Interviewer: The target is an Actinomycetes RNA polymerase sigma-70 region 2 domain-containing protein: MGLLDIYDTALPQVHGYLLSRCRDRTVAQDLTAETFLAAVTAARKQPTPPITTGWLIGVARHKHRHSVPDAAVSRS

The starting antibody Fv is: VH: EVQLVESGAEVVKPGASVKMSCKASGYTFTFYSLHWIKQTPGQGLEWIGAIDADDGDTSYTQKFKVKATLTSDKSSSTAYMQLSSLTSEDSAVYFCARVVFDPIFFFPYWGQGTSVTVSS VL: DIVMTQSPASLTVSLGQRATISCRASKSVYKKRYDALHWYQQRPGQPPKLLIYLADFLRSGVPARFNGSGSGTDFTLNIHPVEEEDAATYYCQHDREKPATFGSGTKLEIK

In silico complex, binder last:
């Protein structure tokens, strides 16, 4: 099963998770794309990690957590 | 199974308008944008634009901003494209297509195409 | 707009041989961590069918004799060995920026 098929199968869960966590749908869409790009990067590694639905949800969760602006950064 | 079923062929007069449909099934309609692509022998494949199935937000290639109007209906899982002020240059096959996700758009799923013939 | 130039416009290849199709972009289609370049096959009377995405990822169900390569502005689709069913028109497409544009197509005939 290719990377696209794995992601397309997982996409309702990844996108649904991000929609439930983000107030802005554009932000949720961007994070969904970043999750796919992380999977592309991972698929090129040797050895290739097992890219599963659970792996993708974990990536999406981490991407969401890091999407909140740091208060220290906003002073700059 | 993801399916996009487009409306049937249209033969119309110059100056008229036509509205075609793309009925989606096999997935959550509001999670994906639908895109429209024109195919002619002379200009090949041309991206027309896209509609976000959830909020109705649209984007268009500049060439089509006045020519095409994209709408959708969540309750019927159907996207629509209206072409206005038709000329012979609008005679083409029009495809709807679904992306995997935005903002990256390549098209794993296509409708069968709607043929439009503009004839006096 | 990014112009996608395909060559050749048509080619005839003997069964079992190699077909090589080129796609050149007027501007690099590299975006962050990937090349935004995709390949489609279209048989007469059918919609385009996605073969390869992100330059070299083969879609599931597409035979391994299809291979995509290249980066930046220059990309290649190789078909080896060519089968009867491969007679079609092939298109490249980018989504580096809006609007997405397609190459003019390459018609492959099998002799």
């Amino acid at each position: 099963m290719g990377l696209l098929d794995i992601y397309d199968t997982a996409l309702p869960q990844v996108h649904g998770y991000l929609l439930s966590r983000c107030r802005d749908r554009t932000v949720a869409q961007d994070l969904t794309a970043e999750t796919f790009l992380a999977a592309v990067t991972a698929a090129r590694k040797q050895p290739t990690p097992p890219i599963t639905t659970g792996w993708l949800i974990g990536v999406a969760r981490h991407k969401h957590r890091h999407s909140v602006p740091d208060a220290a950064v906003s002073r700059s | 199974e993801v399916q996009l079923v487009e409306s049937g062929a249209e033969v119309v007069k110059p100056g008229a308008s036509v509205k075609m449909s793309c009925k989606a099934s096999g997935y959550t309609f509001t999670f994906y944008s639908l895109h429209w692509i024109k195919q002619t022998p002379g200009q090949g494949l041309e991206w027309i634009g896209a509609i976000d199935a959830d909020d109705g937000d649209t984007s268009y290639t500049q060439k089509f901003k006045v020519k095409a109007t994209l709408t959708s209906d969540k309750s019927s899982s159907t996207a629509y494209m209206q072409l206005s002020s038709l000329t012979s240059e609008d005679s083409a096959v029009y495809f709807c297509a679904r992306v995997v996700f935005d903002p990256i758009f390549f098209f794993p799923y296509w409708g069968q195409g709607t043929s439009v013939t503009v004839s006096s | 707009d990014i112009v996608m130039t395909q060559s050749p416009a048509s080619l005839t290849v003997s069964l079992g041989q190699r077909a090589t199709i080129s796609c050149r972009a007027s501007k690099s289609v590299y975006k962050k961590r990937y090349d935004a370049l995709h390949w489609y096959q279209q048989r007469p009377g059918q919609p385009p069918k996605l073969l390869i995405y992100l330059a070299d990822f083969l879609r599931s169900g597409v035979p391994a004799r299809f291979n995509g390569s290249g980066s930046g502005t220059d990309f290649t689709l190789n078909i080896h060995p060519v089968e009867e069913e491969d007679a079609a028109t092939y298109y490249c497409q980018h989504d580096r920026e809006k609007p997405a544009t397609f190459g003019s197509g390459t018609k492959l005939e099998i002799k």

Where do they meet?

Designer: On a helical face of the target, where L4, Y7, A33, F36, L37 and V40 offer hydrophobic surface among the charges of D8, R25, D30, E34 and R44. All structures and binding effects here are computed, not measured. Numbering is sequential along each chain, with no antibody scheme.

Interviewer: We begin with light-chain F57→E. What happens?

Designer: The phenylalanine rests against target L3, V40, A43 and R44. Predicted binding is about the same, so the start remains the incumbent. Glutamate keeps V40 and forms a salt bridge with R44, which may offset the lost packing.

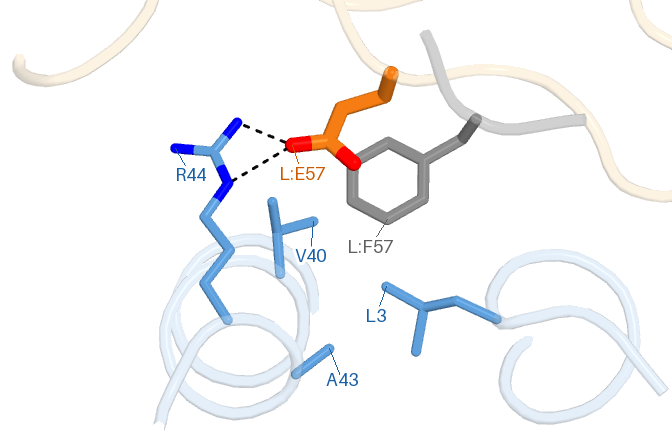
Light-chain F57→E beside target L3, V40, A43 and R44, with the old side chain gray, the new one orange and the target blue. Throughout, dashed lines are the polar contacts of just the one model drawn; the text follows the consensus of the predictions, so the two can differ.

Interviewer: What about heavy-chain D55→Q + F101→D with light-chain R33→L?

Designer: Heavy-chain D55 pairs with target R25, and heavy-chain F101 covers target Y7, L11, A33 and F36. Light-chain R33 pairs with target E34 and touches L37. The combination is expected to hurt and is dropped. No reliable bound arrangement emerges, so contacts cannot explain why.

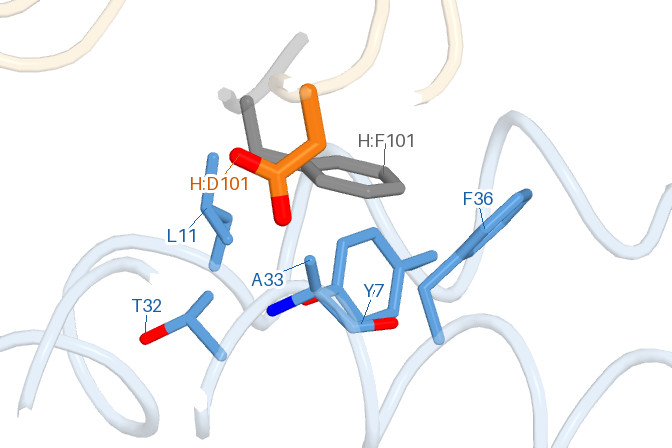
Heavy-chain F101→D among target Y7, L11, A33 and F36.

Interviewer: And heavy-chain D54→Y?

Designer: This CDR-H2 aspartate lies against target R25 in a salt bridge. Predicted binding is stronger, giving a new incumbent. Tyrosine still touches R25, and its broad ring may suit the arginine better than another charge, since heavy-chain D52 and D55 already make the loop acidic.

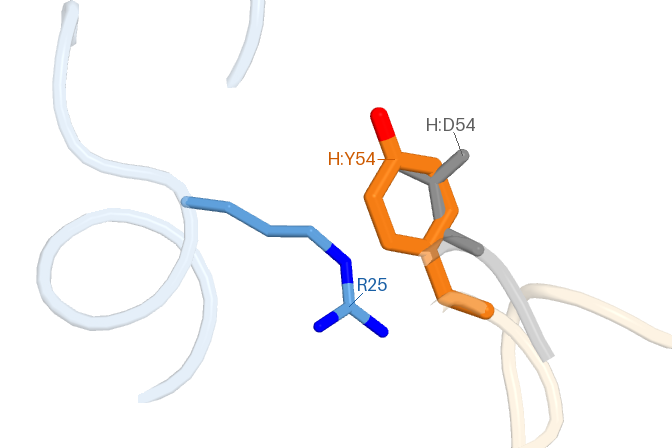
Heavy-chain D54→Y next to target R25.

Interviewer: How does light-chain K31→Y fare?

Designer: The lysine, in CDR-L1, has no consistent target partner. The edit is expected to hurt, so lysine stays. Tyrosine finds no partner either, leaving the result unexplained.

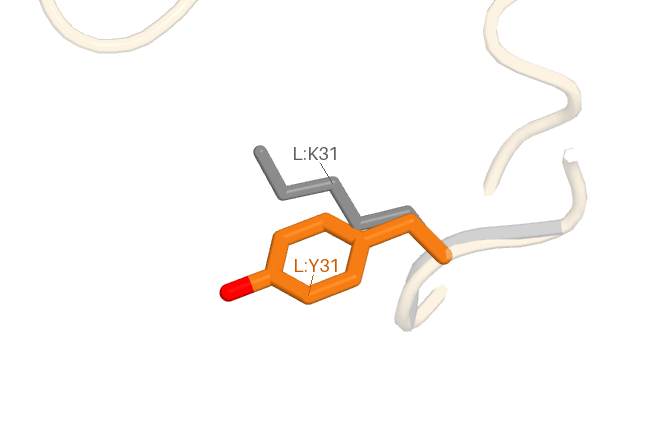
Light-chain K31→Y, with no target residue near enough to show.

Interviewer: What does heavy-chain F101→D do alone?

Designer: In the incumbent, this CDR-H3 ring touches only target A33. Predicted binding is weaker, and the edit is set aside. Aspartate hydrogen-bonds to the A33 backbone, while heavy-chain P103 loses its contact there. That bond may not repay the cost of stripping water from a charge in these surroundings.

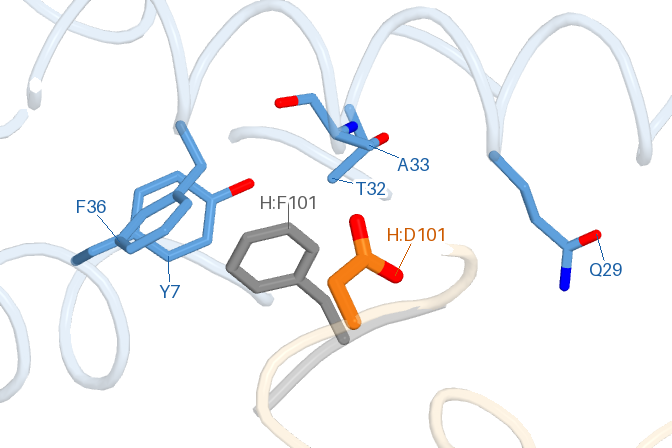
Heavy-chain F101→D near target Y7, Q29, A33 and F36.

Interviewer: Next is heavy-chain D55→N.

Designer: The aspartate only grazes target R25 at this stage. Predicted binding hardly moves, and the incumbent stands. Asparagine grazes R25 too, suggesting that this charge contributes little here.

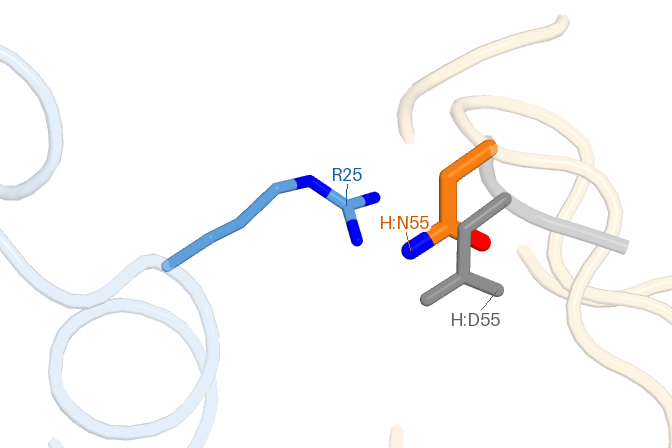
Heavy-chain D55→N beside target R25.

Interviewer: What follows from heavy-chain V100→M?

Designer: Valine, in CDR-H3, sits against target L4. Methionine is expected to hurt and is not kept. It reaches target Y7 and F36 as well as L4, but extra contact need not mean better fit: a long, flexible side chain may crowd the site or leave the loop less ordered.

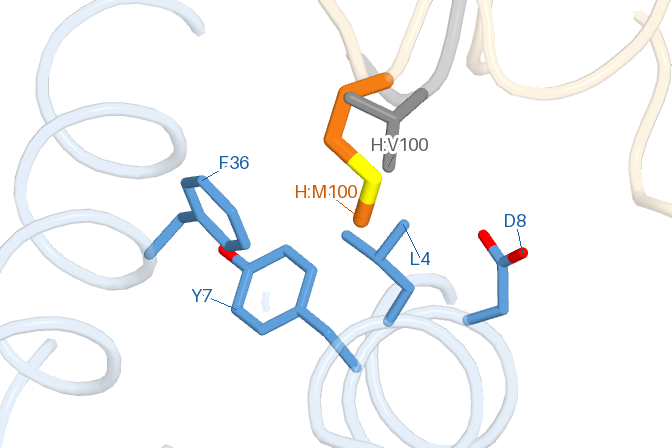
Heavy-chain V100→M among target L4, Y7, D8 and F36.

Interviewer: The next round joins heavy-chain F101→D + P103→K with light-chain K31→Y.

Designer: Both heavy-chain residues touch target A33, while the light-chain lysine has no steady partner. Predicted binding is stronger, and all three edits enter the incumbent. Heavy-chain K103 lies along target Q29 and A33 and forms a salt bridge with D30. Heavy-chain D101 hydrogen-bonds to target Y7 and touches A33, while light-chain Y31 stays unengaged. Two of these edits were unfavorable alone, so the new lysine may help the loop accommodate the aspartate, though no variant isolates it.

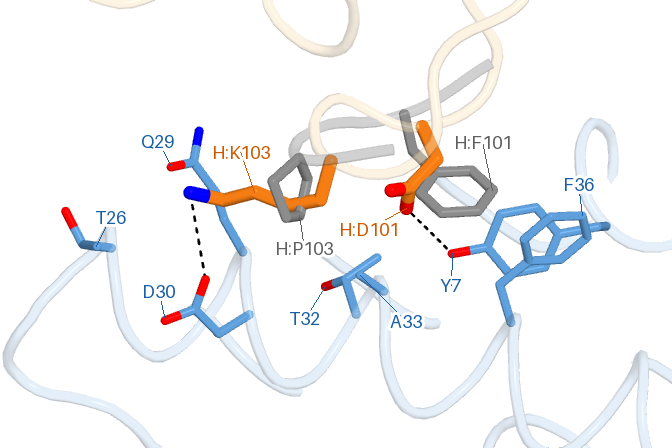
Heavy-chain F101→D + P103→K with target Y7, Q29, D30 and A33.

Interviewer: What about heavy-chain F31→L?

Designer: This CDR-H1 phenylalanine leans on target P12. Leucine is expected to help and is carried forward. It keeps that contact, and elsewhere light-chain Y34 gains hydrogen bonds to target T41 and the L37 backbone. Perhaps the smaller side chain lets the whole antibody settle differently.

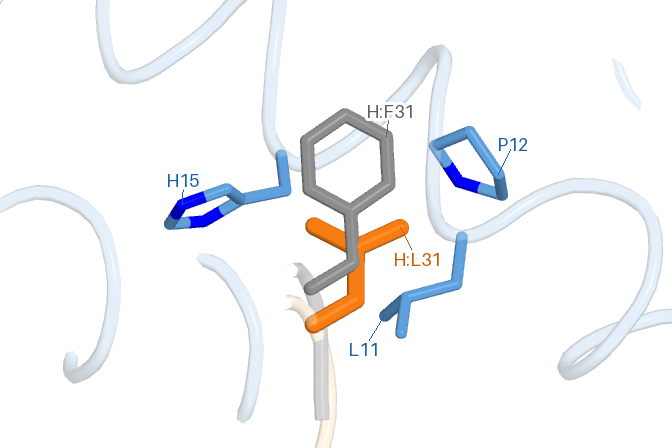
Heavy-chain F31→L near target L11, P12 and H15.

Interviewer: And the charge reversal light-chain R33→E?

Designer: The arginine has no lasting target contact in this incumbent. Predicted binding is essentially unchanged, so arginine remains. Glutamate merely brushes target T41, consistent with a peripheral position.

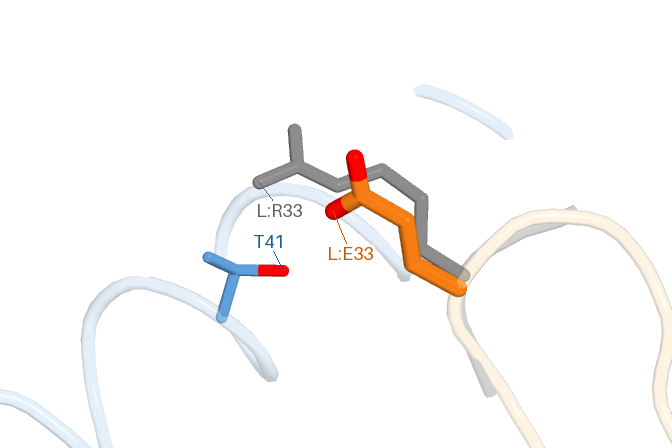
Light-chain R33→E beside target T41.

Interviewer: How about heavy-chain Y54→E + K103→Y with light-chain Y34→V?

Designer: Heavy-chain Y54 touches target R25, and heavy-chain K103 meets target Q29, D30 and A33. Light-chain Y34 covers target L37 and V40 and hydrogen-bonds to L37 and T41. Predicted binding is far weaker, and the incumbent holds. All three replacements still touch the target, but the D30 salt bridge and those hydrogen bonds vanish, as do bonds to target Y7 and Q29. Losing so much polar pairing probably matters, though no single edit can be blamed.

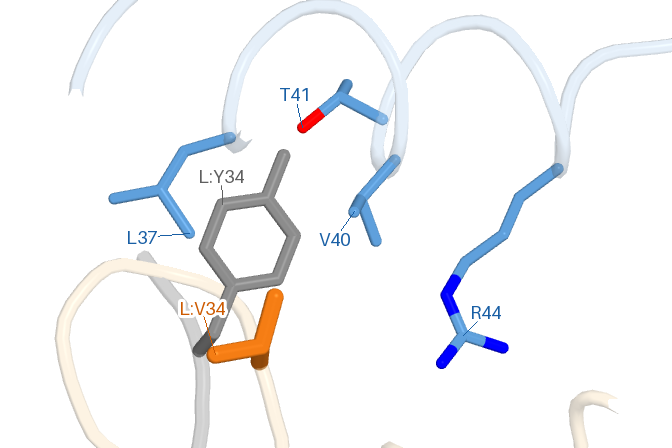
Light-chain Y34→V facing target L37, V40, T41 and R44.

Interviewer: Then comes heavy-chain F106→I + Y109→N with light-chain Y53→E.

Designer: Heavy-chain F106 covers target L4 and F36, heavy-chain Y109 skims target D5 and D8, and light-chain Y53, a framework residue, also meets target L4. This set is expected to hurt greatly and is discarded. The complex cannot be placed with confidence, so new contacts are unknown. Removing rings and adding charge beside a hydrophobic patch is a plausible cause.

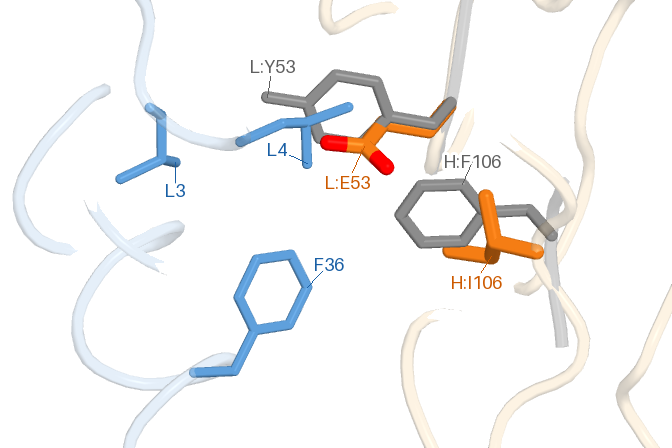
Light-chain Y53→E + heavy-chain F106→I, overlaid on the earlier design's pose, near target L3, L4 and F36.

Interviewer: What of heavy-chain D102→N with light-chain D56→S + F57→E?

Designer: Heavy-chain D102 hydrogen-bonds to target Q29. Light-chain D56 pairs with target R44, and light-chain F57 touches target V40, A43 and R44. Together the edits are expected to help, and all are kept. Light-chain E57 takes over the R44 salt bridge while touching V40, the asparagine and serine make only faint contact, and light-chain Y53 gains target F36. The glutamate made little difference alone earlier, so one acid here may suit R44 better than two, although the rest of the design also differs.

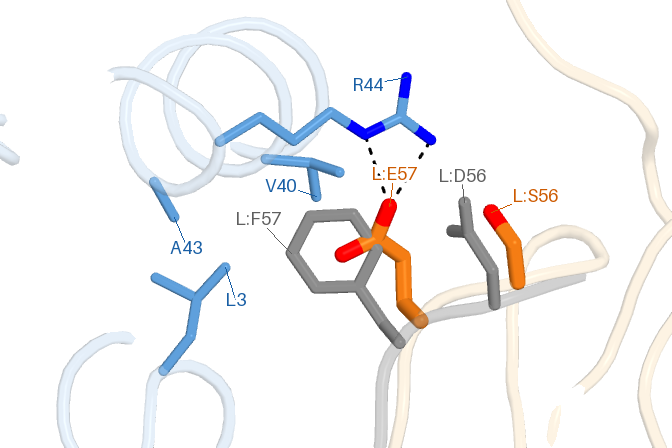
Light-chain D56→S + F57→E beside target L3, V40, A43 and R44.

Interviewer: And heavy-chain Y32→W + D52→T with light-chain Y34→Q?

Designer: Heavy-chain Y32 hydrogen-bonds to target D8 and touches L11, heavy-chain D52 pairs with target R25, and light-chain Y34 engages target L37, V40, T41 and R44. Predicted binding stays about level, leaving the incumbent in place. Tryptophan covers target D8, L11 and P12, threonine loses R25, and glutamine hydrogen-bonds to T41, R44 and the L37 backbone. Gains and losses may cancel, with glutamine preserving bonds that valine could not.

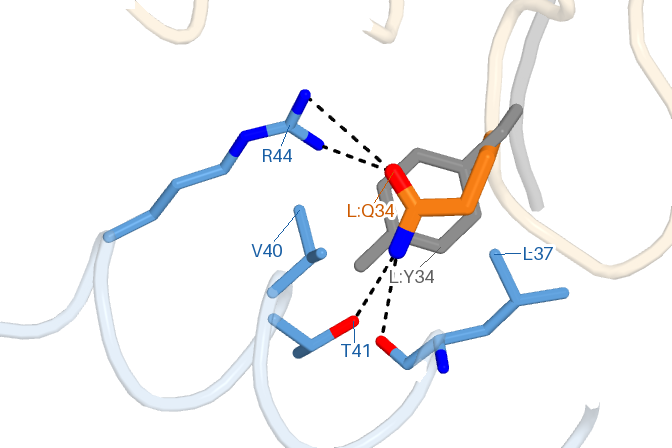
Light-chain Y34→Q facing target L37, V40, T41 and R44.

Interviewer: What happens with heavy-chain V100→L + K103→T and light-chain R33→L?

Designer: Heavy-chain V100 now touches target Y7, and heavy-chain K103 still meets target Q29, D30 and A33. Light-chain R33 pairs with target E34, close to K63. Predicted binding is weaker, so none is adopted. Heavy-chain L100 spreads across target L4, Y7, D8 and F36, and threonine bonds to the Q29 backbone, but both edited basic residues lose their salt bridges. Crowding, lost charge pairing or both could be responsible.

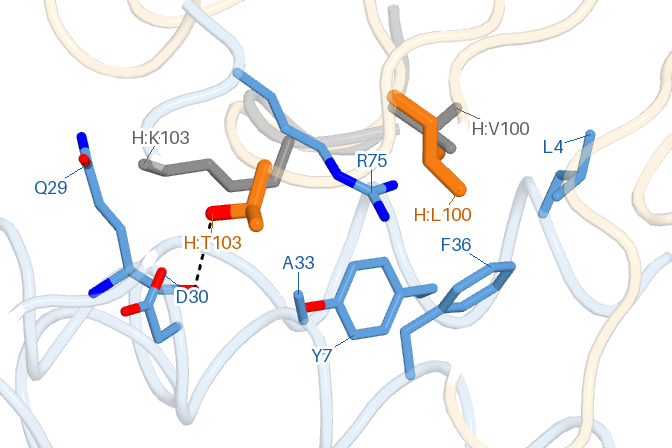
Heavy-chain V100→L + K103→T among target L4, Y7, Q29, D30, A33 and F36.

Interviewer: Which design comes out best overall?

Designer: The one carrying heavy-chain F31→L + D54→Y + F101→D + D102→N + P103→K and light-chain K31→Y + D56→S + F57→E. Its predicted binding is far stronger than the start's, with a confidently modelled interface.

Its sequence is: VH: EVQLVESGAEVVKPGASVKMSCKASGYTFTLYSLHWIKQTPGQGLEWIGAIDAYDGDTSYTQKFKVKATLTSDKSSSTAYMQLSSLTSEDSAVYFCARVVDNKIFFFPYWGQGTSVTVSS VL: DIVMTQSPASLTVSLGQRATISCRASKSVYYKRYDALHWYQQRPGQPPKLLIYLASELRSGVPARFNGSGSGTDFTLNIHPVEEEDAATYYCQHDREKPATFGSGTKLEIK

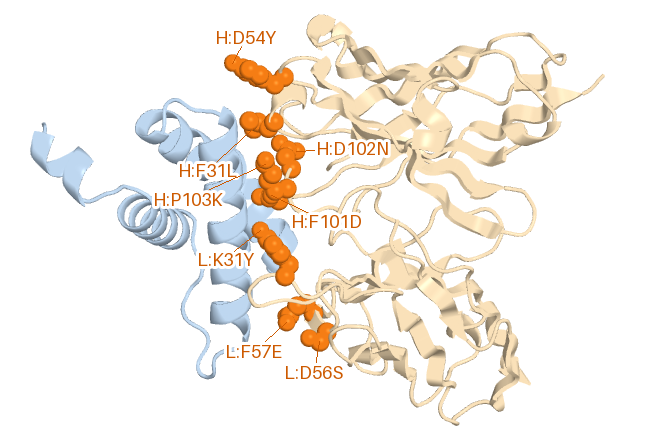
The whole final complex, with the target pale blue, the binder pale orange and side chains changed from the start as orange spheres.

Interviewer: So what does this target want from a binder?

Designer: The predictions favor a hydrophobic center with well-placed polar partners around it. Heavy-chain V100, I104 and F106 and light-chain Y53 cover target L4, Y7, F36 and L37. Single edits support tyrosine at heavy-chain 54 against target R25, and leucine at heavy-chain 31 against target P12.

Combined edits suggest lysine at heavy-chain 103 for target D30, alongside aspartate at heavy-chain 101 for target Y7. They also point to an acid at light-chain 57 for target R44, and a hydrogen-bonding side chain at light-chain 34 for target L37 and T41. Heavy-chain R98 pairs with target D8 in both the starting and final designs, though no edit tests it.

The predictions discourage lengthening heavy-chain V100, introducing heavy-chain D101 or light-chain Y31 alone, and combinations that remove the salt bridge to target D30 or the aromatic cover over target L4.